Q: How does a binder grip a surface that mixes greasy side chains, exposed strand backbone and charged groups? That is the problem posed by this site on the bacterial mRNA interferase RelE/StbE.

The target sequence is: MIYSISIRQSAVKSLEKIPGPDRLRIIKAIDLLKEHPGAGSILKGEFSGLRRIRVGMYRVVYEIQDNLLTILVVRINHRRDIYR

The starting minibinder, 92 residues long, is: MSEKERLAEELRELGERLLKRYGKSDEKELKAYYSVGNFRRNALKAVQAAEKGEKFKANEKDLEMIKKVAKKKKDPEVERFIEIAEKLKELN

A: It has to cover the greasy parts while giving buried polar groups partners to replace water. This binder lays its second helix along target strand residues I5 to I7, with other contacts on nearby helices and loops. All structures and binding changes here are computed, and none is confirmed by measurement. The best design so far serves as the reference.

Q: The first candidate is S25P/N59D/K61E. Binder loop residue S25 hydrogen-bonds to target D31, N59 has no steady partner, and K61 in helix 3 grazes target Q9. Is binding unchanged?

A: No, predicted binding rises sharply, and this becomes the reference. P25 only brushes target D31, but binder D59, E61 and the existing D62 all form salt bridges with target R8. That acidic cluster probably helps, though this candidate cannot separate the mutations.

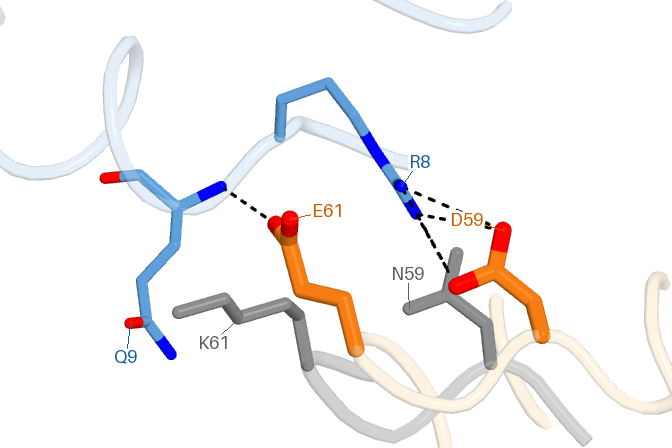
K61E and N59D are shown with old side chains in gray, new ones in orange, and target R8 and Q9 in blue. Only one of the repeated predictions is pictured each time, with dashes for its possible hydrogen bonds; a bond that most other predictions lack is treated as absent in the text.

Q: Binder E61 pairs with target R8 and hydrogen-bonds to the backbone of target Q9. What is the verdict on reverting it with E61K: tighter, looser or the same?

A: Looser, in the prediction. Lysine keeps no steady contact, which suggests that the acid itself contributes beside the target's positive arginine.

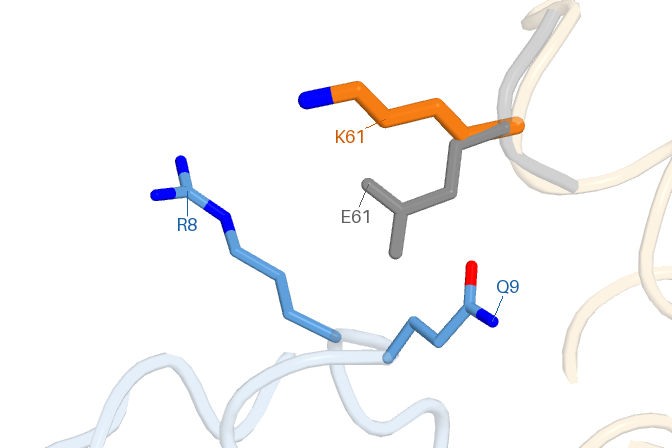
E61K is shown with target R8 and Q9.

Q: Binder D62, in helix 3, also pairs with target R8. Would D62Y improve on the reference?

A: No, it is a large predicted setback. The binder cannot be placed reliably, so its contacts are unknown. Lost charge and added bulk are both plausible causes.

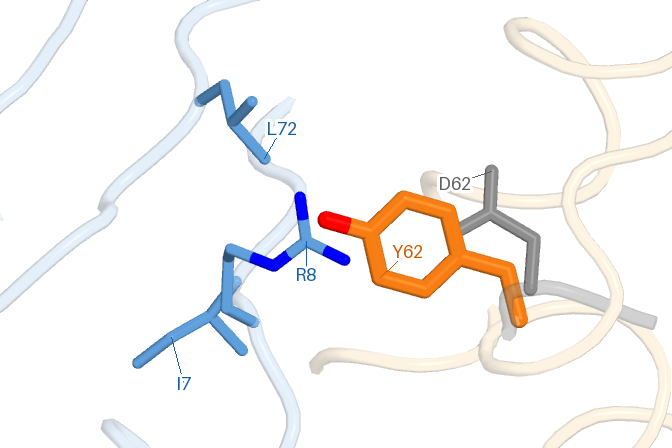
D62Y is shown with target I7, R8 and L72.

Q: Binder R41, in helix 2, hydrogen-bonds to target Q65 and rests on target L68 and T70, but lies near the like-charged target R8. Does R41F tighten or loosen binding?

A: It loosens it greatly, by the look of the prediction, and no trustworthy arrangement emerges. Arginine's reach and hydrogen bonding seem to outweigh any repulsion.

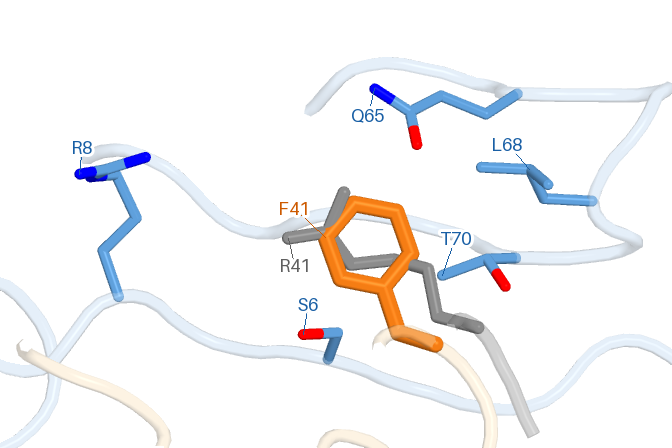
R41F appears among target R8, Q65, L68 and T70.

Q: Further along that helix, Q48 hydrogen-bonds to the backbone and side chain of target N67. Is Q48D an improvement or a regression?

A: Neither; it is predicted to perform on par. Aspartate has no lasting contact, so those bonds may be worth little more than bonds to water.

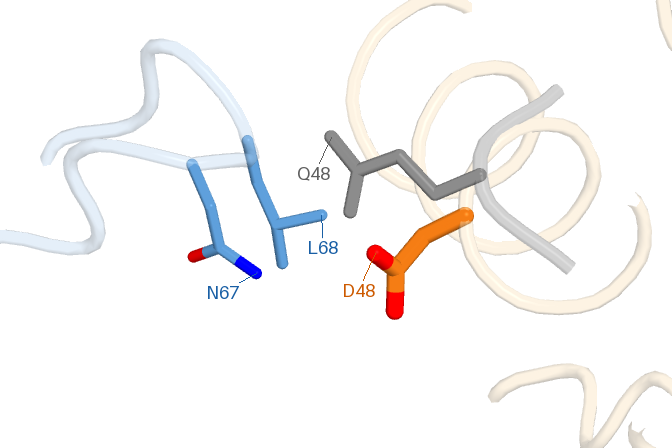
Q48D is shown with target N67 and L68.

Q: In binder helix 2, Y33 hydrogen-bonds to target D31, while G37 and N38 bond to target S6. Does Y33K/G37M/N38I leave binding unchanged?

A: No, predicted binding falls steeply, with no dependable placement. Methionine may crowd the strand where glycine allows a close approach, but any of these mutations could be responsible.

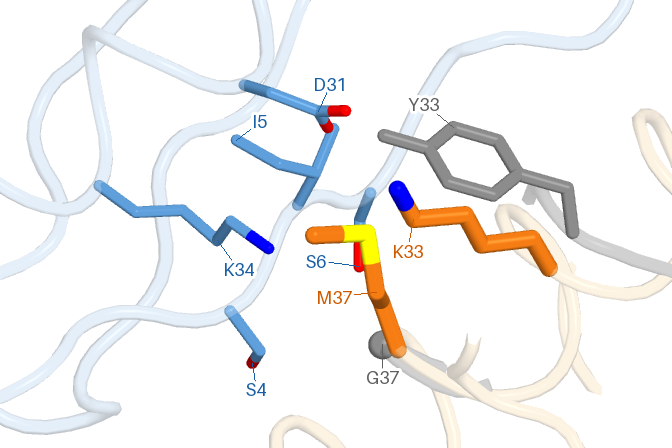
G37M and Y33K are laid onto the reference pose beside target S4, I5, S6, D31 and K34.

Q: Q48L/D59Q/E61D alters the binder's contact with target N67 and its salt bridges to target R8. Tighter, looser or the same?

A: Looser, as modelled. L48 leans on target N67 and D61 bonds to target Q9, but binder positions 59, 61 and 62 all lose their bridges to target R8. That loss is the likely cause, though no single mutation can be blamed.

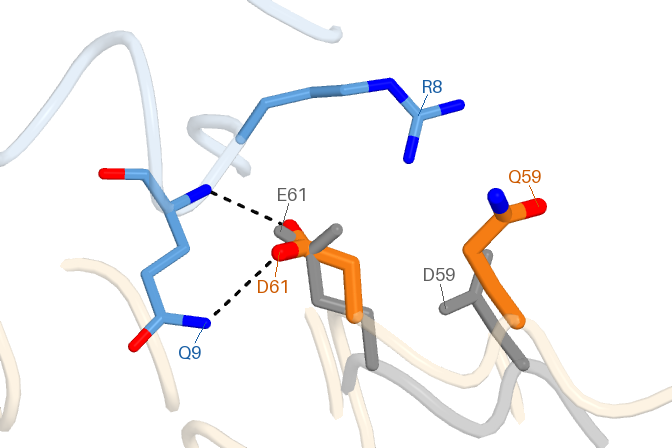
E61D and D59Q are shown with target R8 and Q9.

Q: Binder Y34, in helix 2, lies against target I7 and L15. Would swapping the reference for Y34I help?

A: No, the predicted change is lateral. Isoleucine meets target I7 and V12, apparently trading one greasy contact for another.

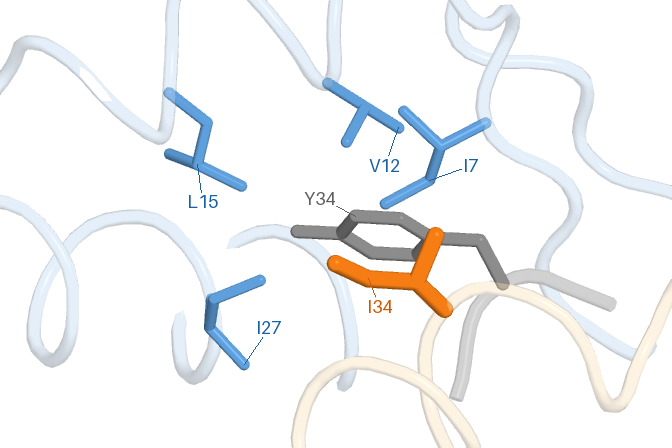
Y34I appears among target I7, V12, L15 and I27.

Q: Binder R40, in the same helix, hydrogen-bonds to the backbone of target I2. With R40K, is binding tightened or loosened?

A: Loosened, judging by the prediction. Lysine keeps that bond and also touches target L69, so the contacts do not explain the loss.

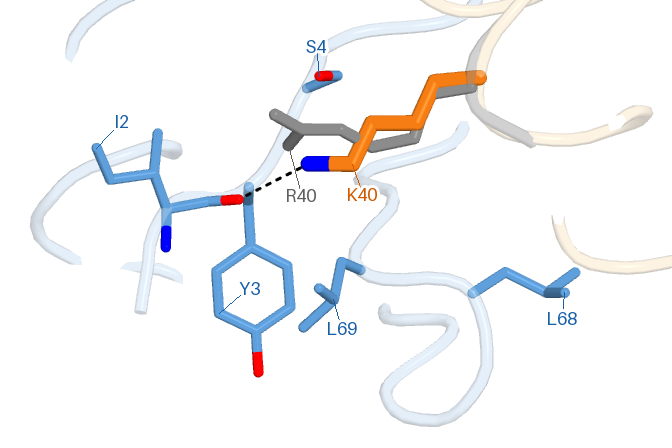
R40K is shown with target I2, S4 and L69.

Q: Q48G removes the binder side chain that bonds to target N67. Improvement or regression?

A: Neither; computed binding is on par. Glycine makes no steady contact, again suggesting that these bonds are dispensable.

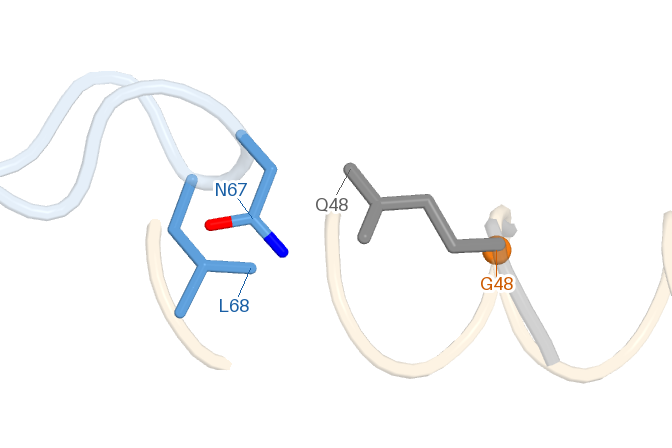
Q48G is shown with target N67 and L68.

Q: Y34F takes the hydroxyl off the binder ring lying against target I7 and L15. Is binding unchanged?

A: No, predicted binding goes up, and this candidate becomes the reference. F34 keeps those contacts and adds target I5. A ring may settle into this greasy patch more easily without a polar tip.

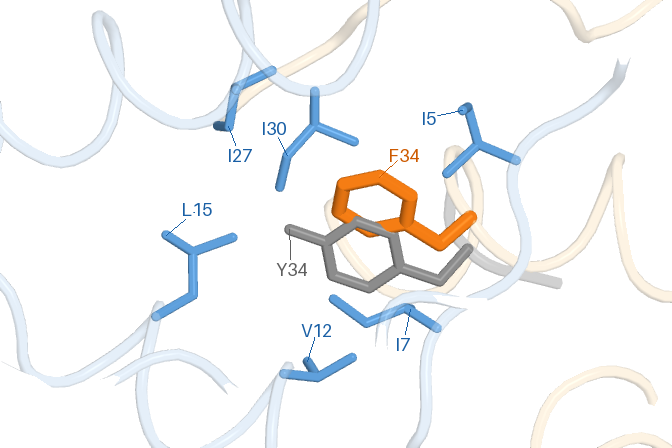
Y34F appears among target I5, I7, V12, L15, I27 and I30.

Q: In this reference, binder R40 bonds to the backbone of target I2 and rests on target L69. What is the verdict on R40T?

A: Much looser, by prediction. Threonine touches target S4 instead, and binder G37 and N38 lose their backbone bonds to target S6. The short, branched side chain may unsettle the helix along the strand.

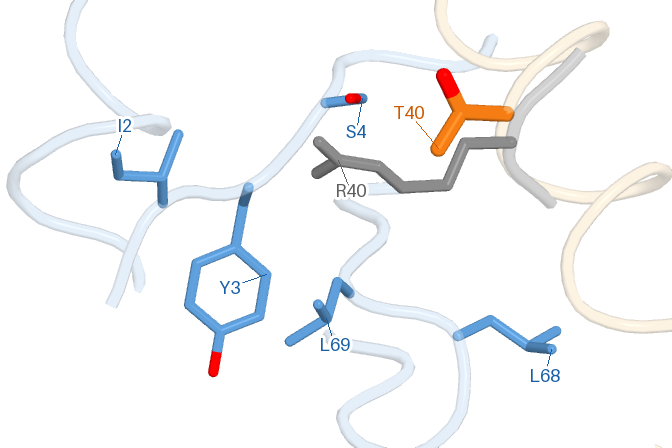
R40T is shown with target I2, S4 and L69.

Q: Binder V36, in helix 2, has no steady contact with the target. Would V36A improve on the reference?

A: Yes, it is a large predicted improvement and is carried forward. Alanine only grazes target I5, but binder Y33 gains packing against target I27 and D31, and F34 exchanges target I5 for V12. A smaller side chain perhaps lets the helix seat better.

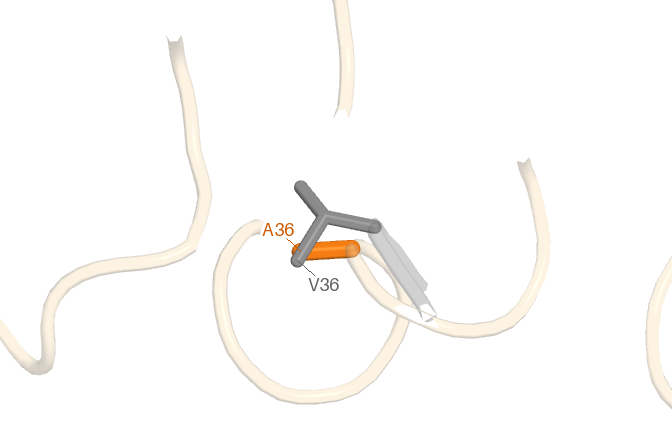
V36A is shown with no target residue near enough to draw.

Q: Binder loop residue D59 forms a salt bridge with target R8. Does D59S tighten or loosen binding?

A: It is expected to loosen it greatly. Serine finds no steady partner, and packing shifts around binder L30, Y33 and F34. The missing negative charge is the likeliest explanation.

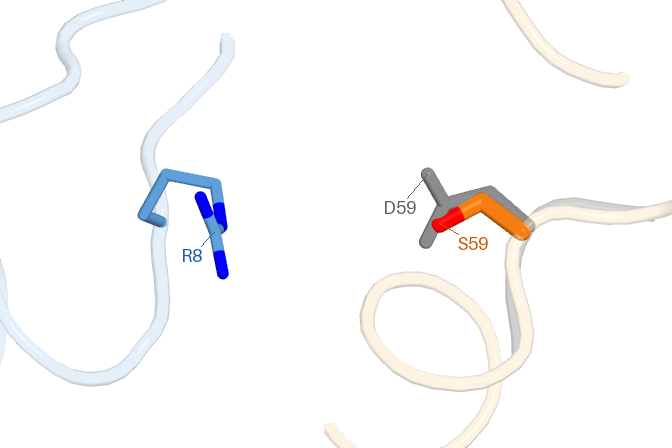
D59S is shown with target R8.

Q: Binder F34 now nestles among target I7, V12, L15 and I27. Is F34S an improvement or a regression?

A: Neither; it is predicted to be on par, so F34 stays. Serine touches target I7, and their backbones hydrogen-bond. Binder L30 reaches target V12 and L15, while binder E27 leaves target L24 to pair with target R23. These adjustments may make up for the ring.

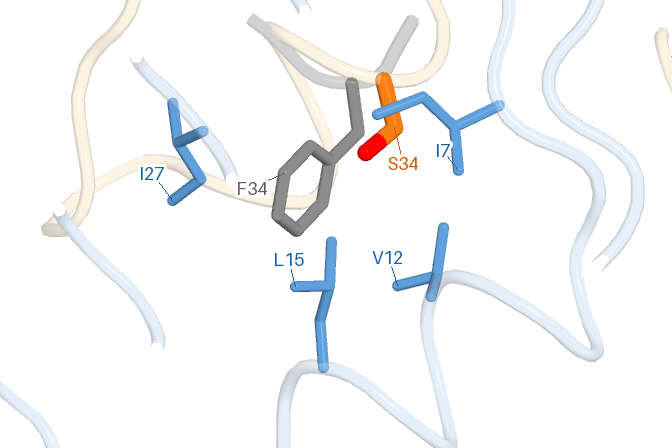
F34S appears among target I7, V12, L15 and I27.

Q: Binder K68, in helix 3, just brushes target Q9. Does K68R leave binding unchanged?

A: Yes, it is about the same as modelled. Arginine keeps the charge and the glancing contact, so the target probably meets little that is new.

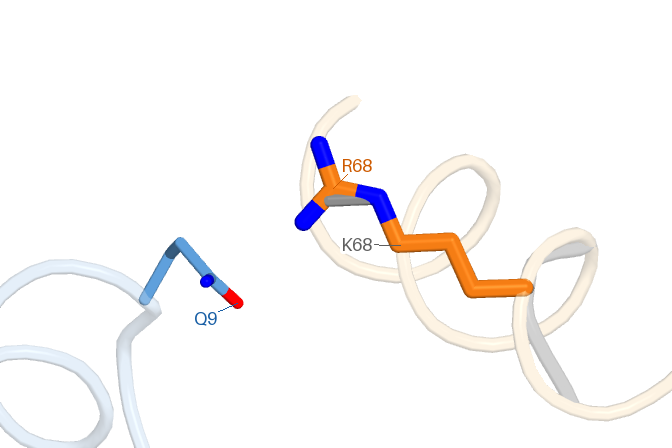
K68R is shown with target Q9.

Q: Binder K45, in helix 2, rests against target L68. Is K45L tighter, looser or the same?

A: About the same, by prediction. Leucine also rests on target L68, and binder R40 gains a bond to the backbone of target L69. Lysine's carbon chain may already supply enough packing.

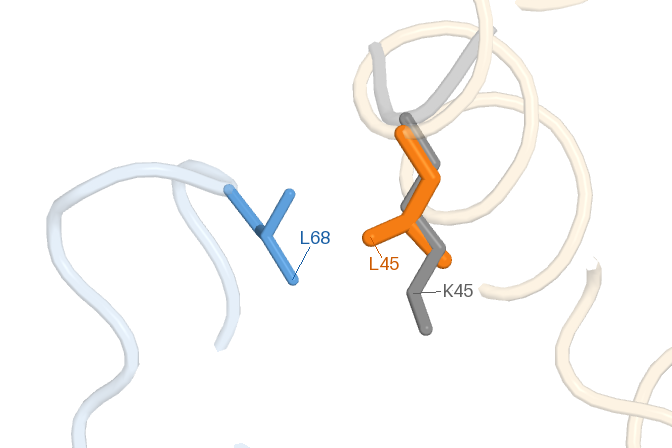
K45L is shown with target L68.

Q: Which design comes out best overall?

A: The one carrying S25P/Y34F/V36A/N59D/K61E, which has a confidently modelled interface and is predicted to bind far better than the start.

Its sequence is: MSEKERLAEELRELGERLLKRYGKPDEKELKAYFSAGNFRRNALKAVQAAEKGEKFKADEEDLEMIKKVAKKKKDPEVERFIEIAEKLKELN

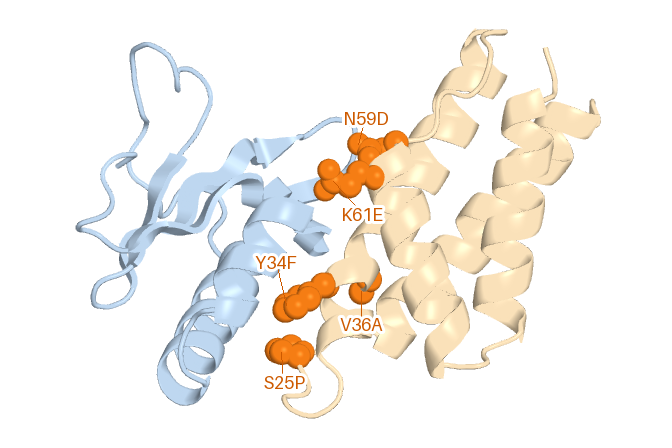
The whole final complex is shown with the target in pale blue, the binder in pale orange, and side chains that differ from the start as orange spheres.

Q: What does this target want from a binder?

A: The predictions favor acids around target R8, namely binder D59, E61 and D62. They also favor a closely seated helix 2, with a small alanine at 36, R40 reaching the backbone of target I2, and R41 reaching target Q65. Binder Y33, G37 and N38 look worth keeping, though the evidence covers them only as a group.

At binder position 34, facing the greasy patch, phenylalanine is preferred to tyrosine, yet a ring seems optional when neighbors can compensate. Binder positions 45, 48 and 68 tolerate the single mutations tried, without gain. The predictions argue against neutralizing or reversing the acids, putting aromatic rings at 41 or 62, and shortening R40, even to lysine.